A binder at this site had to cover a surface where greasy leucines and prolines lay among charged side chains, amides and exposed backbone, and any polar group it buried would need a partner to replace lost water. The target was a TF-B3 domain-containing protein from Erythranthe guttata, and the binder was an antibody Fv. Every structure and binding effect described here was a computational prediction, not a measurement.

Target sequence: MQRAAELLARLEQEYNLPSFVKCMLPSNVSQGFWLHLPKKFCTVNLPNEDTPVVLVDELGREHTTSYLLGRNGLSAGWRAFSMKHKLLKGDLLIFLLTEPCKFKVIHFF

Starting design: VH: QVQLQQSGSELVRPGASVKLSCKASGYTRTIAIIHWVKQRPGQGLEWIGTIFSVFDYTYYDEKFKNKATLTVDTSSSTAFMQLSSLTSEDSAVYFCTREENIILLGSRYYYWGQGTLVTVSA VL: QAVVTQESALTTSPGETVTLTCRSSTGADWEGASINWVQEKPDHFFTGLIGDYNTRMPGVPARFSGSLIGHKAALTITGAQTEDESVYFCALLTRMRWVFGGGTKLTVL

Modelled complex:
């Protein structure tokens, strides 16, 4: 609890960026590998069309995914990212928009 | 709290360029996100463009792509906007506004500078 | 291109509750959540009030609150004061662009 709050405070200080937090569901990491994104975030921050979105992990490695406007989420490429990072149900990820259609992804828990 | 201090008013001739500044002070975060806004009397507010510090990318409204150039000096916490090929239509008050993001809430709010008056006179 | 619409003028009295509204011409239900509010006092003195429809900025008096009413953003002043006489702008942030409303002149008599 206190440790999580301290870590969040450091992230807030370092990363003044458009962002959202996503808790991993079975549909994200084991049962379909579909990542729904918050609609408000997408409407504000992403193009009004299907487009590639790059995820940059904590080691700086880039992973290309497909953002599908009509489904408001990441499709192709998300499975590879999820499996590469061995994501599990309940994992908490922070997505920070560093450039147009590019996110730094931090595994918070 | 964050305070934005903009440079003083400018009186310039048509065809010239001007460079406006916006200095942040108080508690400031490492990454700055600065939006620039134009206000002409009776015309309301128009967004000009946005710059992100550190990642050094900018984007503009179409009307201003060939008018405005945004830069940032991170060491001095100062954002700049250069306006080129000035005409009377560029006479306005220009504001900088700093976006602050709250990761936990997924929301944001904005601090505003006091504005800089630019007058283009023959 | 979206147009953001506000009441041109409203009149209230000290101690009364007044609500200003802001809507996008596209009418999308979720766009209200991306609207922020700014106050222009005399001498072109701008002060941010509310971010992302309901996030009150630090230092903003508690009498100012933001909400959604249907697909509109609303700014409510509960117990208006004479110093609240100002022009209030809303701004929609969508697809990485800003669109401003025309402003509401609030008179407090």

Numbering runs sequentially along each chain. Binder residues carry H: for the heavy chain or L: for the light chain, and target residues have no prefix. Each round modified the reference, meaning the best design so far, and its replacements were kept only if they improved on it.

Once R to N was made at position H:29, the binder was predicted to hold the target far more loosely. This CDR-H1 arginine had formed a salt bridge with E12, hydrogen-bonded to its backbone and lain against Q13 and N16. The variant could not be placed reliably, perhaps because asparagine lacked both the reach and the charge.

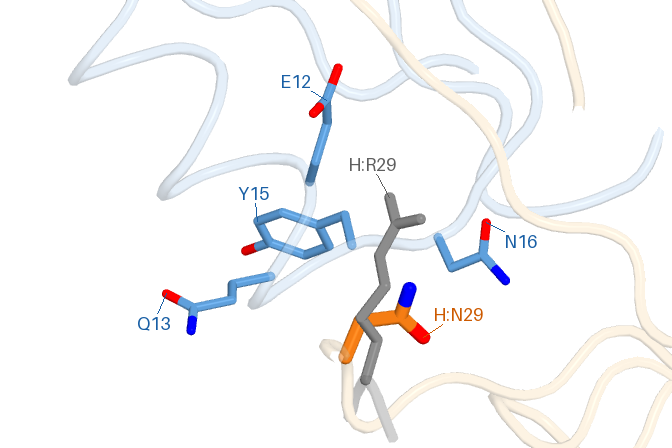
R to N at H:29 beside E12, Q13 and N16, with the old side chain gray, the new one orange and target residues blue. These views use one predicted model apiece and draw its polar contacts as dashes; only those that persist from model to model count as bonds in the text.

The complex bearing I to K at H:103 and R to Q at L:95 was likely much looser than the reference, and had no dependable geometry. The CDR-H3 isoleucine had nestled among L8, L11 and L96, an awkward setting for a charge. The CDR-L3 arginine had hydrogen-bonded to the backbone of C42, L46 and P47. Either loss could have been responsible.

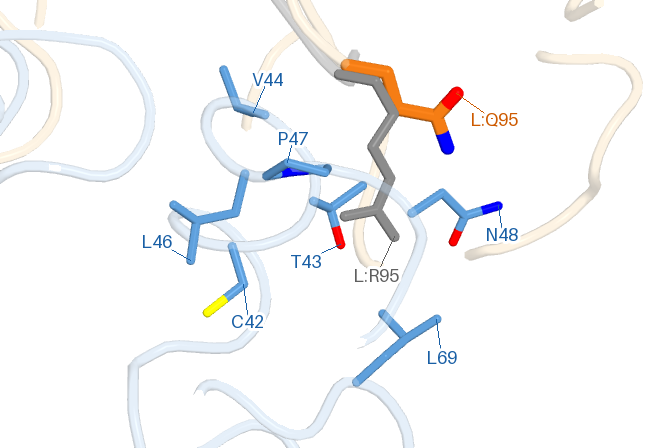
R to Q at L:95, laid onto the earlier pose near C42, L46 and P47.

Introducing I to S at H:33 gave a steep decline in predicted binding. The isoleucine had rested against N16, and with serine no convincing arrangement emerged. A small hydroxyl side chain presumably supplied too little nonpolar bulk.

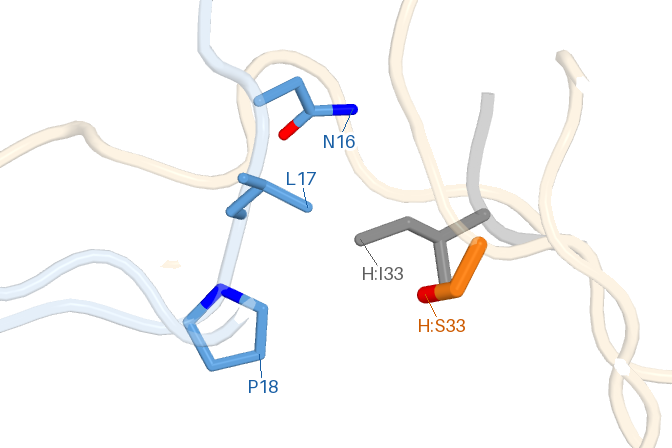
I to S at H:33, laid onto the earlier pose near N16, L17 and P18.

With I to D at H:31 and L to E at H:104, the binder was expected to bind far more weakly. H:I31 had touched Y15 and L17, and H:L104 had touched L8. The variant's placement was uncertain, but carboxylates beside these nonpolar groups and near acidic E12 seemed a plausible cause.

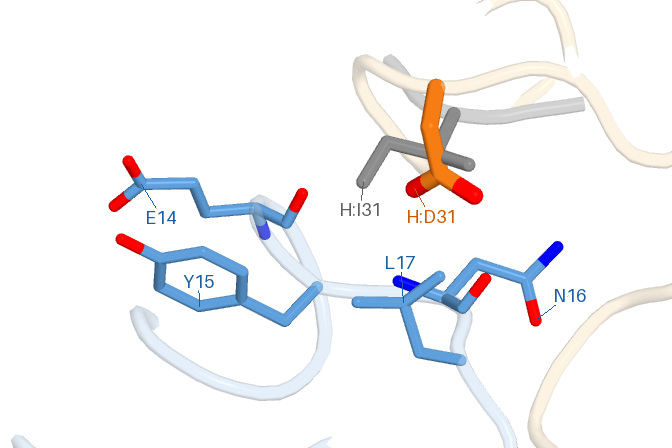
I to D at H:31, laid onto the earlier pose near Y15 and L17.

The complex carrying Y to F at H:110 was predicted to be much tighter, and this variant became the reference. Neither ring made steady contact with the target. Elsewhere, H:T30 gained hydrogen bonds to E14 and N16 and H:A32 met L17, while H:Y27 left Q13 and H:I31 left Y15. Removing the CDR-H3 hydroxyl may have let CDR-H1 settle differently, though the contacts did not show how.

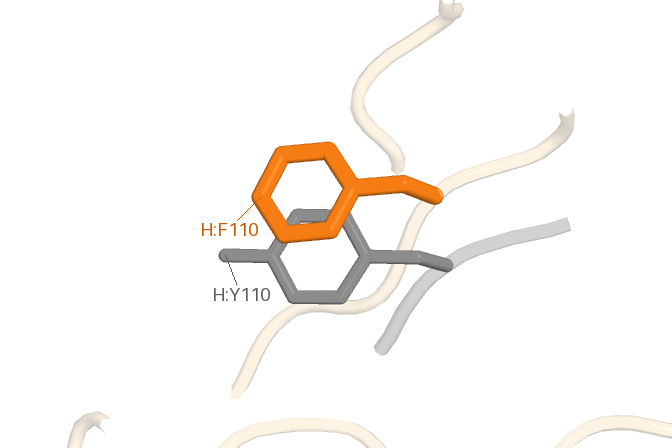
Y to F at H:110, with no target residue close enough to be drawn.

Introducing R to H at L:95 produced no real shift in computed binding, so the reference stood. Histidine preserved the main-chain pairing with T43 and V44 and the contacts with P47 and N48. Its added hydrogen bonds to the backbone of T43 and L46 brought no evident gain, but arginine itself appeared dispensable.

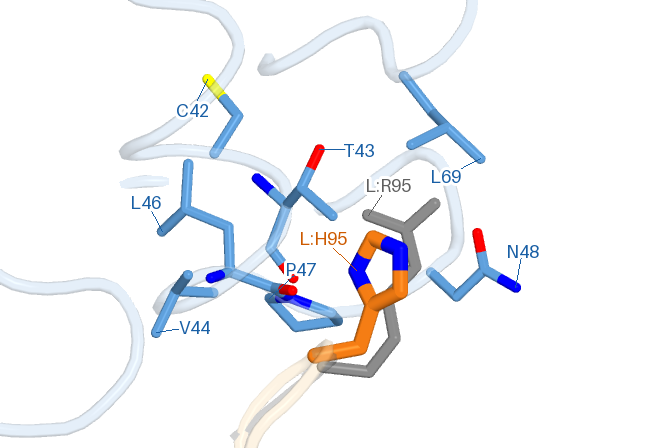
R to H at L:95 beside T43, V44, L46, P47 and N48.

Once N to Y at H:101 was combined with R to H at L:95, the binder was predicted to bind more tightly, and both were carried forward. Tyrosine gave up asparagine's side-chain hydrogen bond to N16 but kept the main-chain one, still covered L17 and P18, and reached S19, bonding to its backbone. Since the histidine alone had been neutral, the longer aromatic side chain probably supplied the gain.

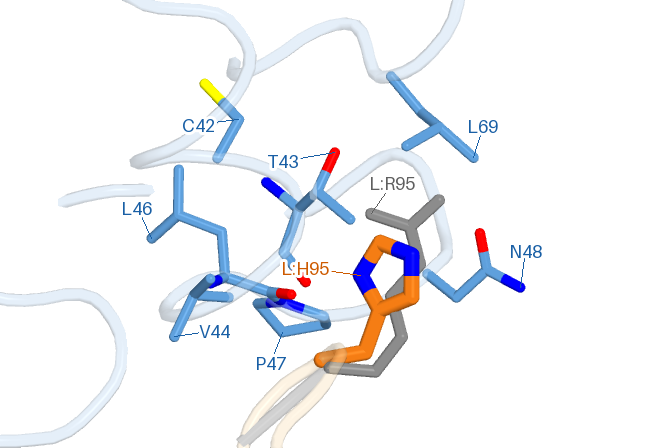
R to H at L:95 in the paired variant, beside T43, L46 and N48.

The complex with R to Y at H:108 and A to V at L:33 was likely looser than the reference. Tyrosine retained arginine's contact with P18 and hydrogen bond to N45, and added V44. Valine, like alanine, only grazed K40, T43 and V44. H:I103 slipped off I94, but the contacts did not clearly explain the decline.

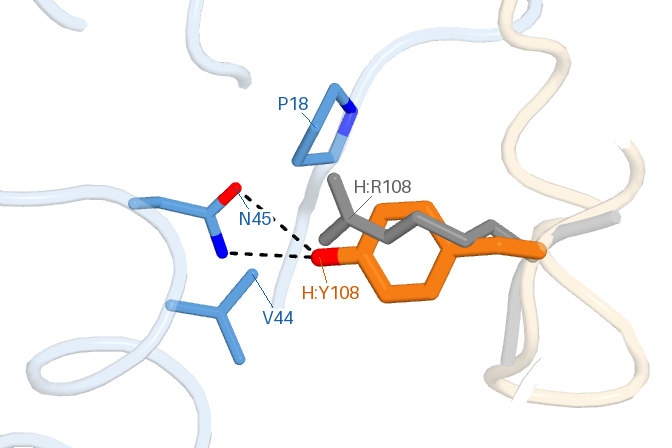
R to Y at H:108 beside P18, V44 and N45.

Introducing F to L at H:55 and I to A at H:103 lowered predicted binding. In CDR-H2, leucine touched E99 where phenylalanine had touched T98. Alanine kept the main-chain hydrogen bond to E12 but no longer reached L11 or I94. An underfilled hydrophobic patch was a reasonable explanation, although the two replacements could not be separated.

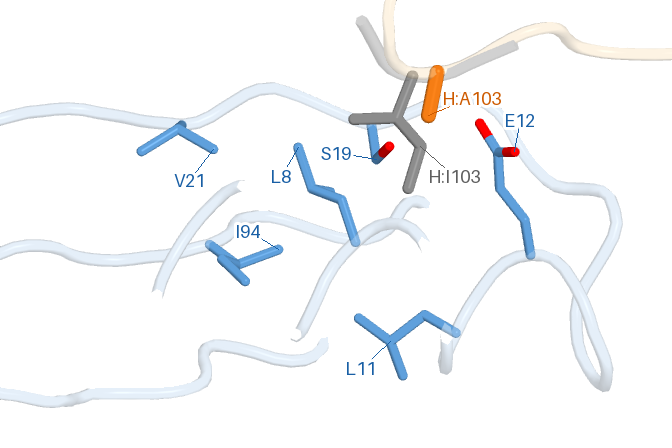
I to A at H:103 beside L8, L11, E12 and I94.

With L to T at L:93, the modelled binder held the target far more loosely. Leucine had sat against V44, which the shorter, more polar threonine scarcely reached. The whole binder shifted, and H:A32 and H:I33 lost L17, suggesting that this small CDR-L3 contact helped set the orientation.

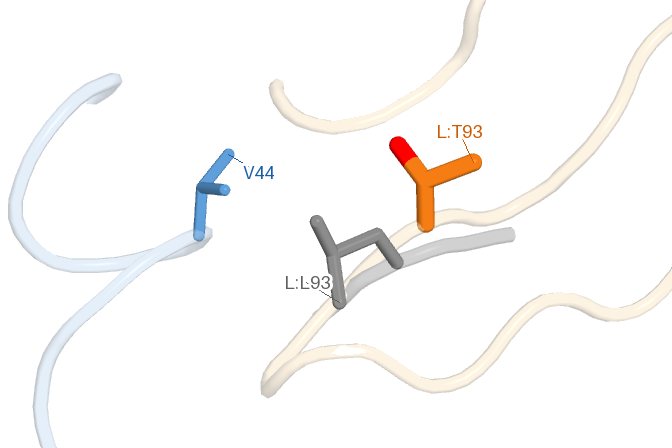
L to T at L:93 beside V44.

The complex bearing R to L at H:108 was likely much looser. Leucine made no steady contact, forfeiting both P18 and the hydrogen bond to N45, and H:I103 again left I94. Leaving the N45 amide without this partner may have contributed, though the tyrosine variant had kept that bond and still declined.

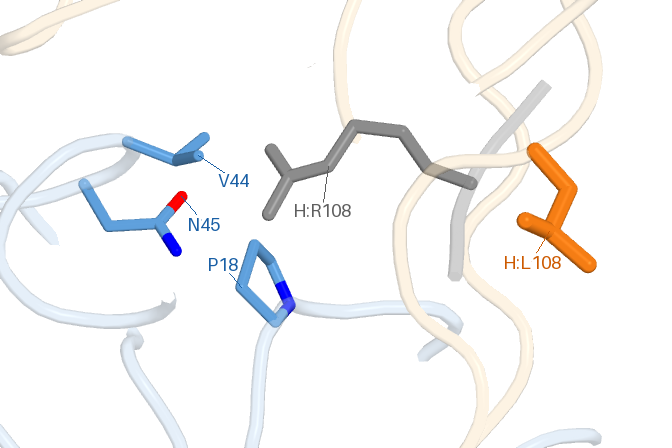
R to L at H:108 beside P18, V44 and N45.

Introducing I to F at H:102 and T to P at L:94 caused a large drop in predicted binding. Phenylalanine leaned on E12, which isoleucine had only brushed, while proline stayed as marginal to T43 and V44 as threonine. H:T30 lost E14, H:A32 lost L17 and H:F52 lost L97. Either the added bulk or proline's constrained backbone could have disturbed the fit.

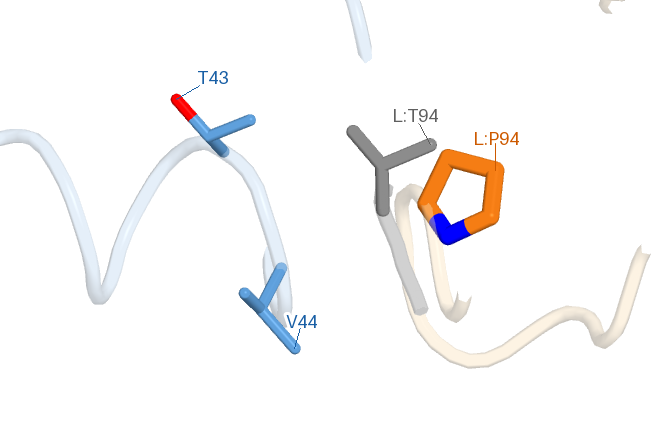
T to P at L:94 beside T43 and V44.

Once F to Y was made at H:52, the binder was expected to bind about as before, and the reference was unchanged. The ring still lay across L17, T98, E99 and P100, though no longer L97. The new hydroxyl formed no hydrogen bond to the target and seemed merely tolerated.

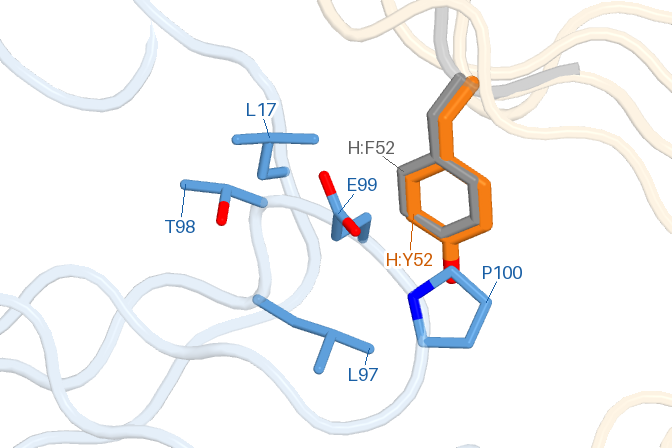
F to Y at H:52 beside L17 and L97 through P100.

The complex with I to Y at H:33 and Y to R at H:57 was predicted to be far looser. Tyrosine only skimmed L17 and P18, where isoleucine had fitted closely. Arginine gained a salt bridge with E99 but gave up the ring's contact with P100 and approached the like charge of K102. The new ion pair apparently could not offset these costs.

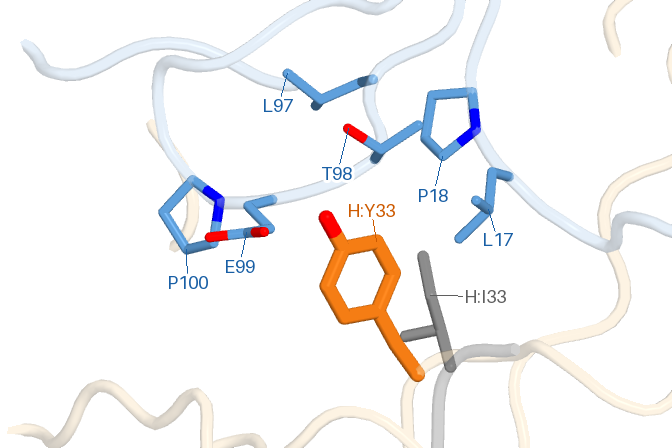
I to Y at H:33 beside L17, P18 and L97 through P100.

Introducing E to D at H:99 and Y to A at H:101 brought a sharp decline in computed binding. Both acids at H:99 were peripheral to the target. Alanine still touched L17 and P18 but lost the hydrogen bonds to N16 and S19. That fitted a role for the tyrosine, without clearing the aspartate.

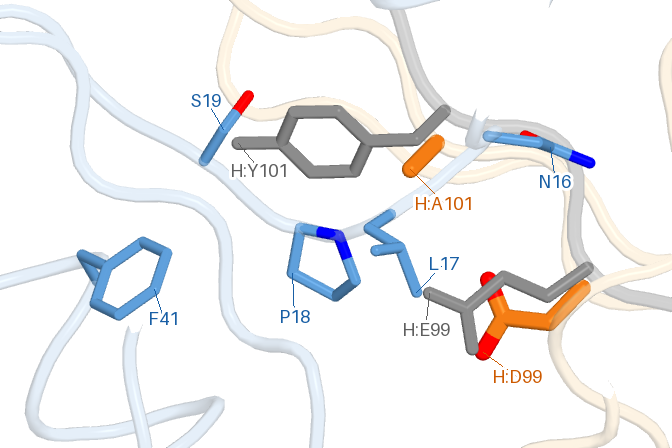
Y to A at H:101 and E to D at H:99 beside N16, L17, P18 and S19.

With E to L at H:99, the binder was predicted to bind more loosely. Leucine, like glutamate, hardly met N16, yet H:R29 came away from Q13 and N16, and H:F52 from L17. Glutamate may have supported the loops indirectly, which could also have mattered in the aspartate variant.

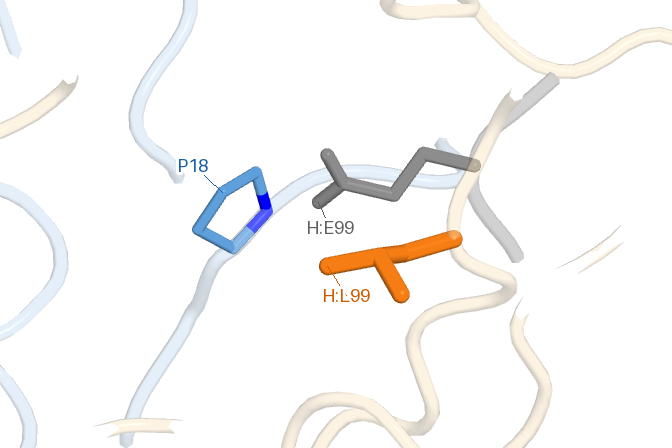
E to L at H:99 beside P18.

The complex bearing R to H at H:108 and M to R at L:96 was likely tighter, and it became the reference. Histidine released P18 and N45 and only brushed V44. The new arginine kept methionine's main-chain pairing with V44, gave up L46, P47 and P100, and hydrogen-bonded to N45. The light chain may thus have taken over as that amide's partner, although neither replacement was tested alone.

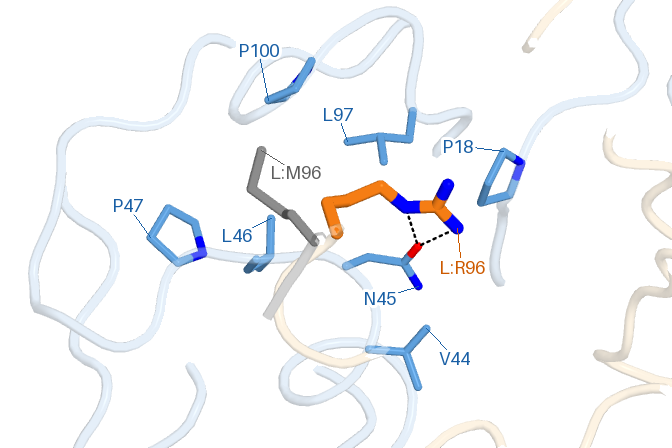
M to R at L:96 beside V44, N45, L46, P47 and P100.

That variant was the best overall, with a confidently modelled interface and far better predicted binding than the start. It carried H:Y101, H:H108, H:F110, L:H95 and L:R96.

Final design: VH: QVQLQQSGSELVRPGASVKLSCKASGYTRTIAIIHWVKQRPGQGLEWIGTIFSVFDYTYYDEKFKNKATLTVDTSSSTAFMQLSSLTSEDSAVYFCTREEYIILLGSHYFYWGQGTLVTVSA VL: QAVVTQESALTTSPGETVTLTCRSSTGADWEGASINWVQEKPDHFFTGLIGDYNTRMPGVPARFSGSLIGHKAALTITGAQTEDESVYFCALLTHRRWVFGGGTKLTVL

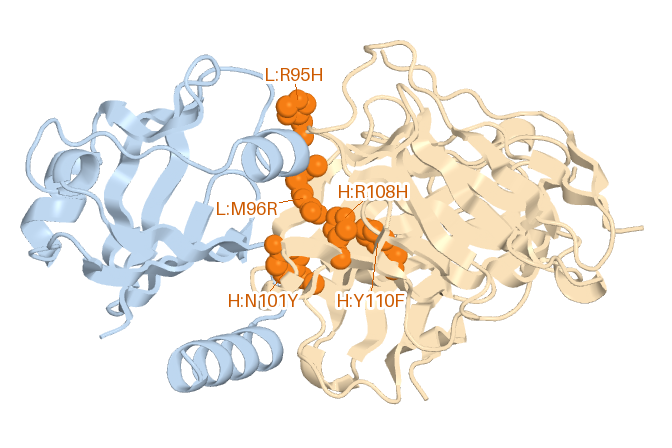
The whole final complex, with the target pale blue, the binder pale orange and side chains that differ from the start as orange spheres.

Taken together, the predictions favored a long, positive side chain at H:29 facing E12, and aliphatic bulk at H:33 for L17 and P18 and at L:93 for V44. They favored tyrosine at H:101, reaching the S19 backbone, and, on evidence from paired replacements, substantial hydrophobic residues at H:103 and H:104 against the patch around L8. Aromatic rings at H:52, H:55 and H:57 covered L97 through P100, with either phenylalanine or tyrosine serving at H:52. CDR-L3 paired with the T43 and V44 backbone, accepting arginine or histidine at L:95, and the better designs gave N45 a polar partner from H:108 or L:96. At positions with little or no target contact, phenylalanine was preferred at H:110 and glutamate at H:99. The predictions argued against shrinking the nonpolar anchors, putting charges on the leucine patches, placing leucine at H:108, or trading a well-seated ring for a salt bridge beside a like charge.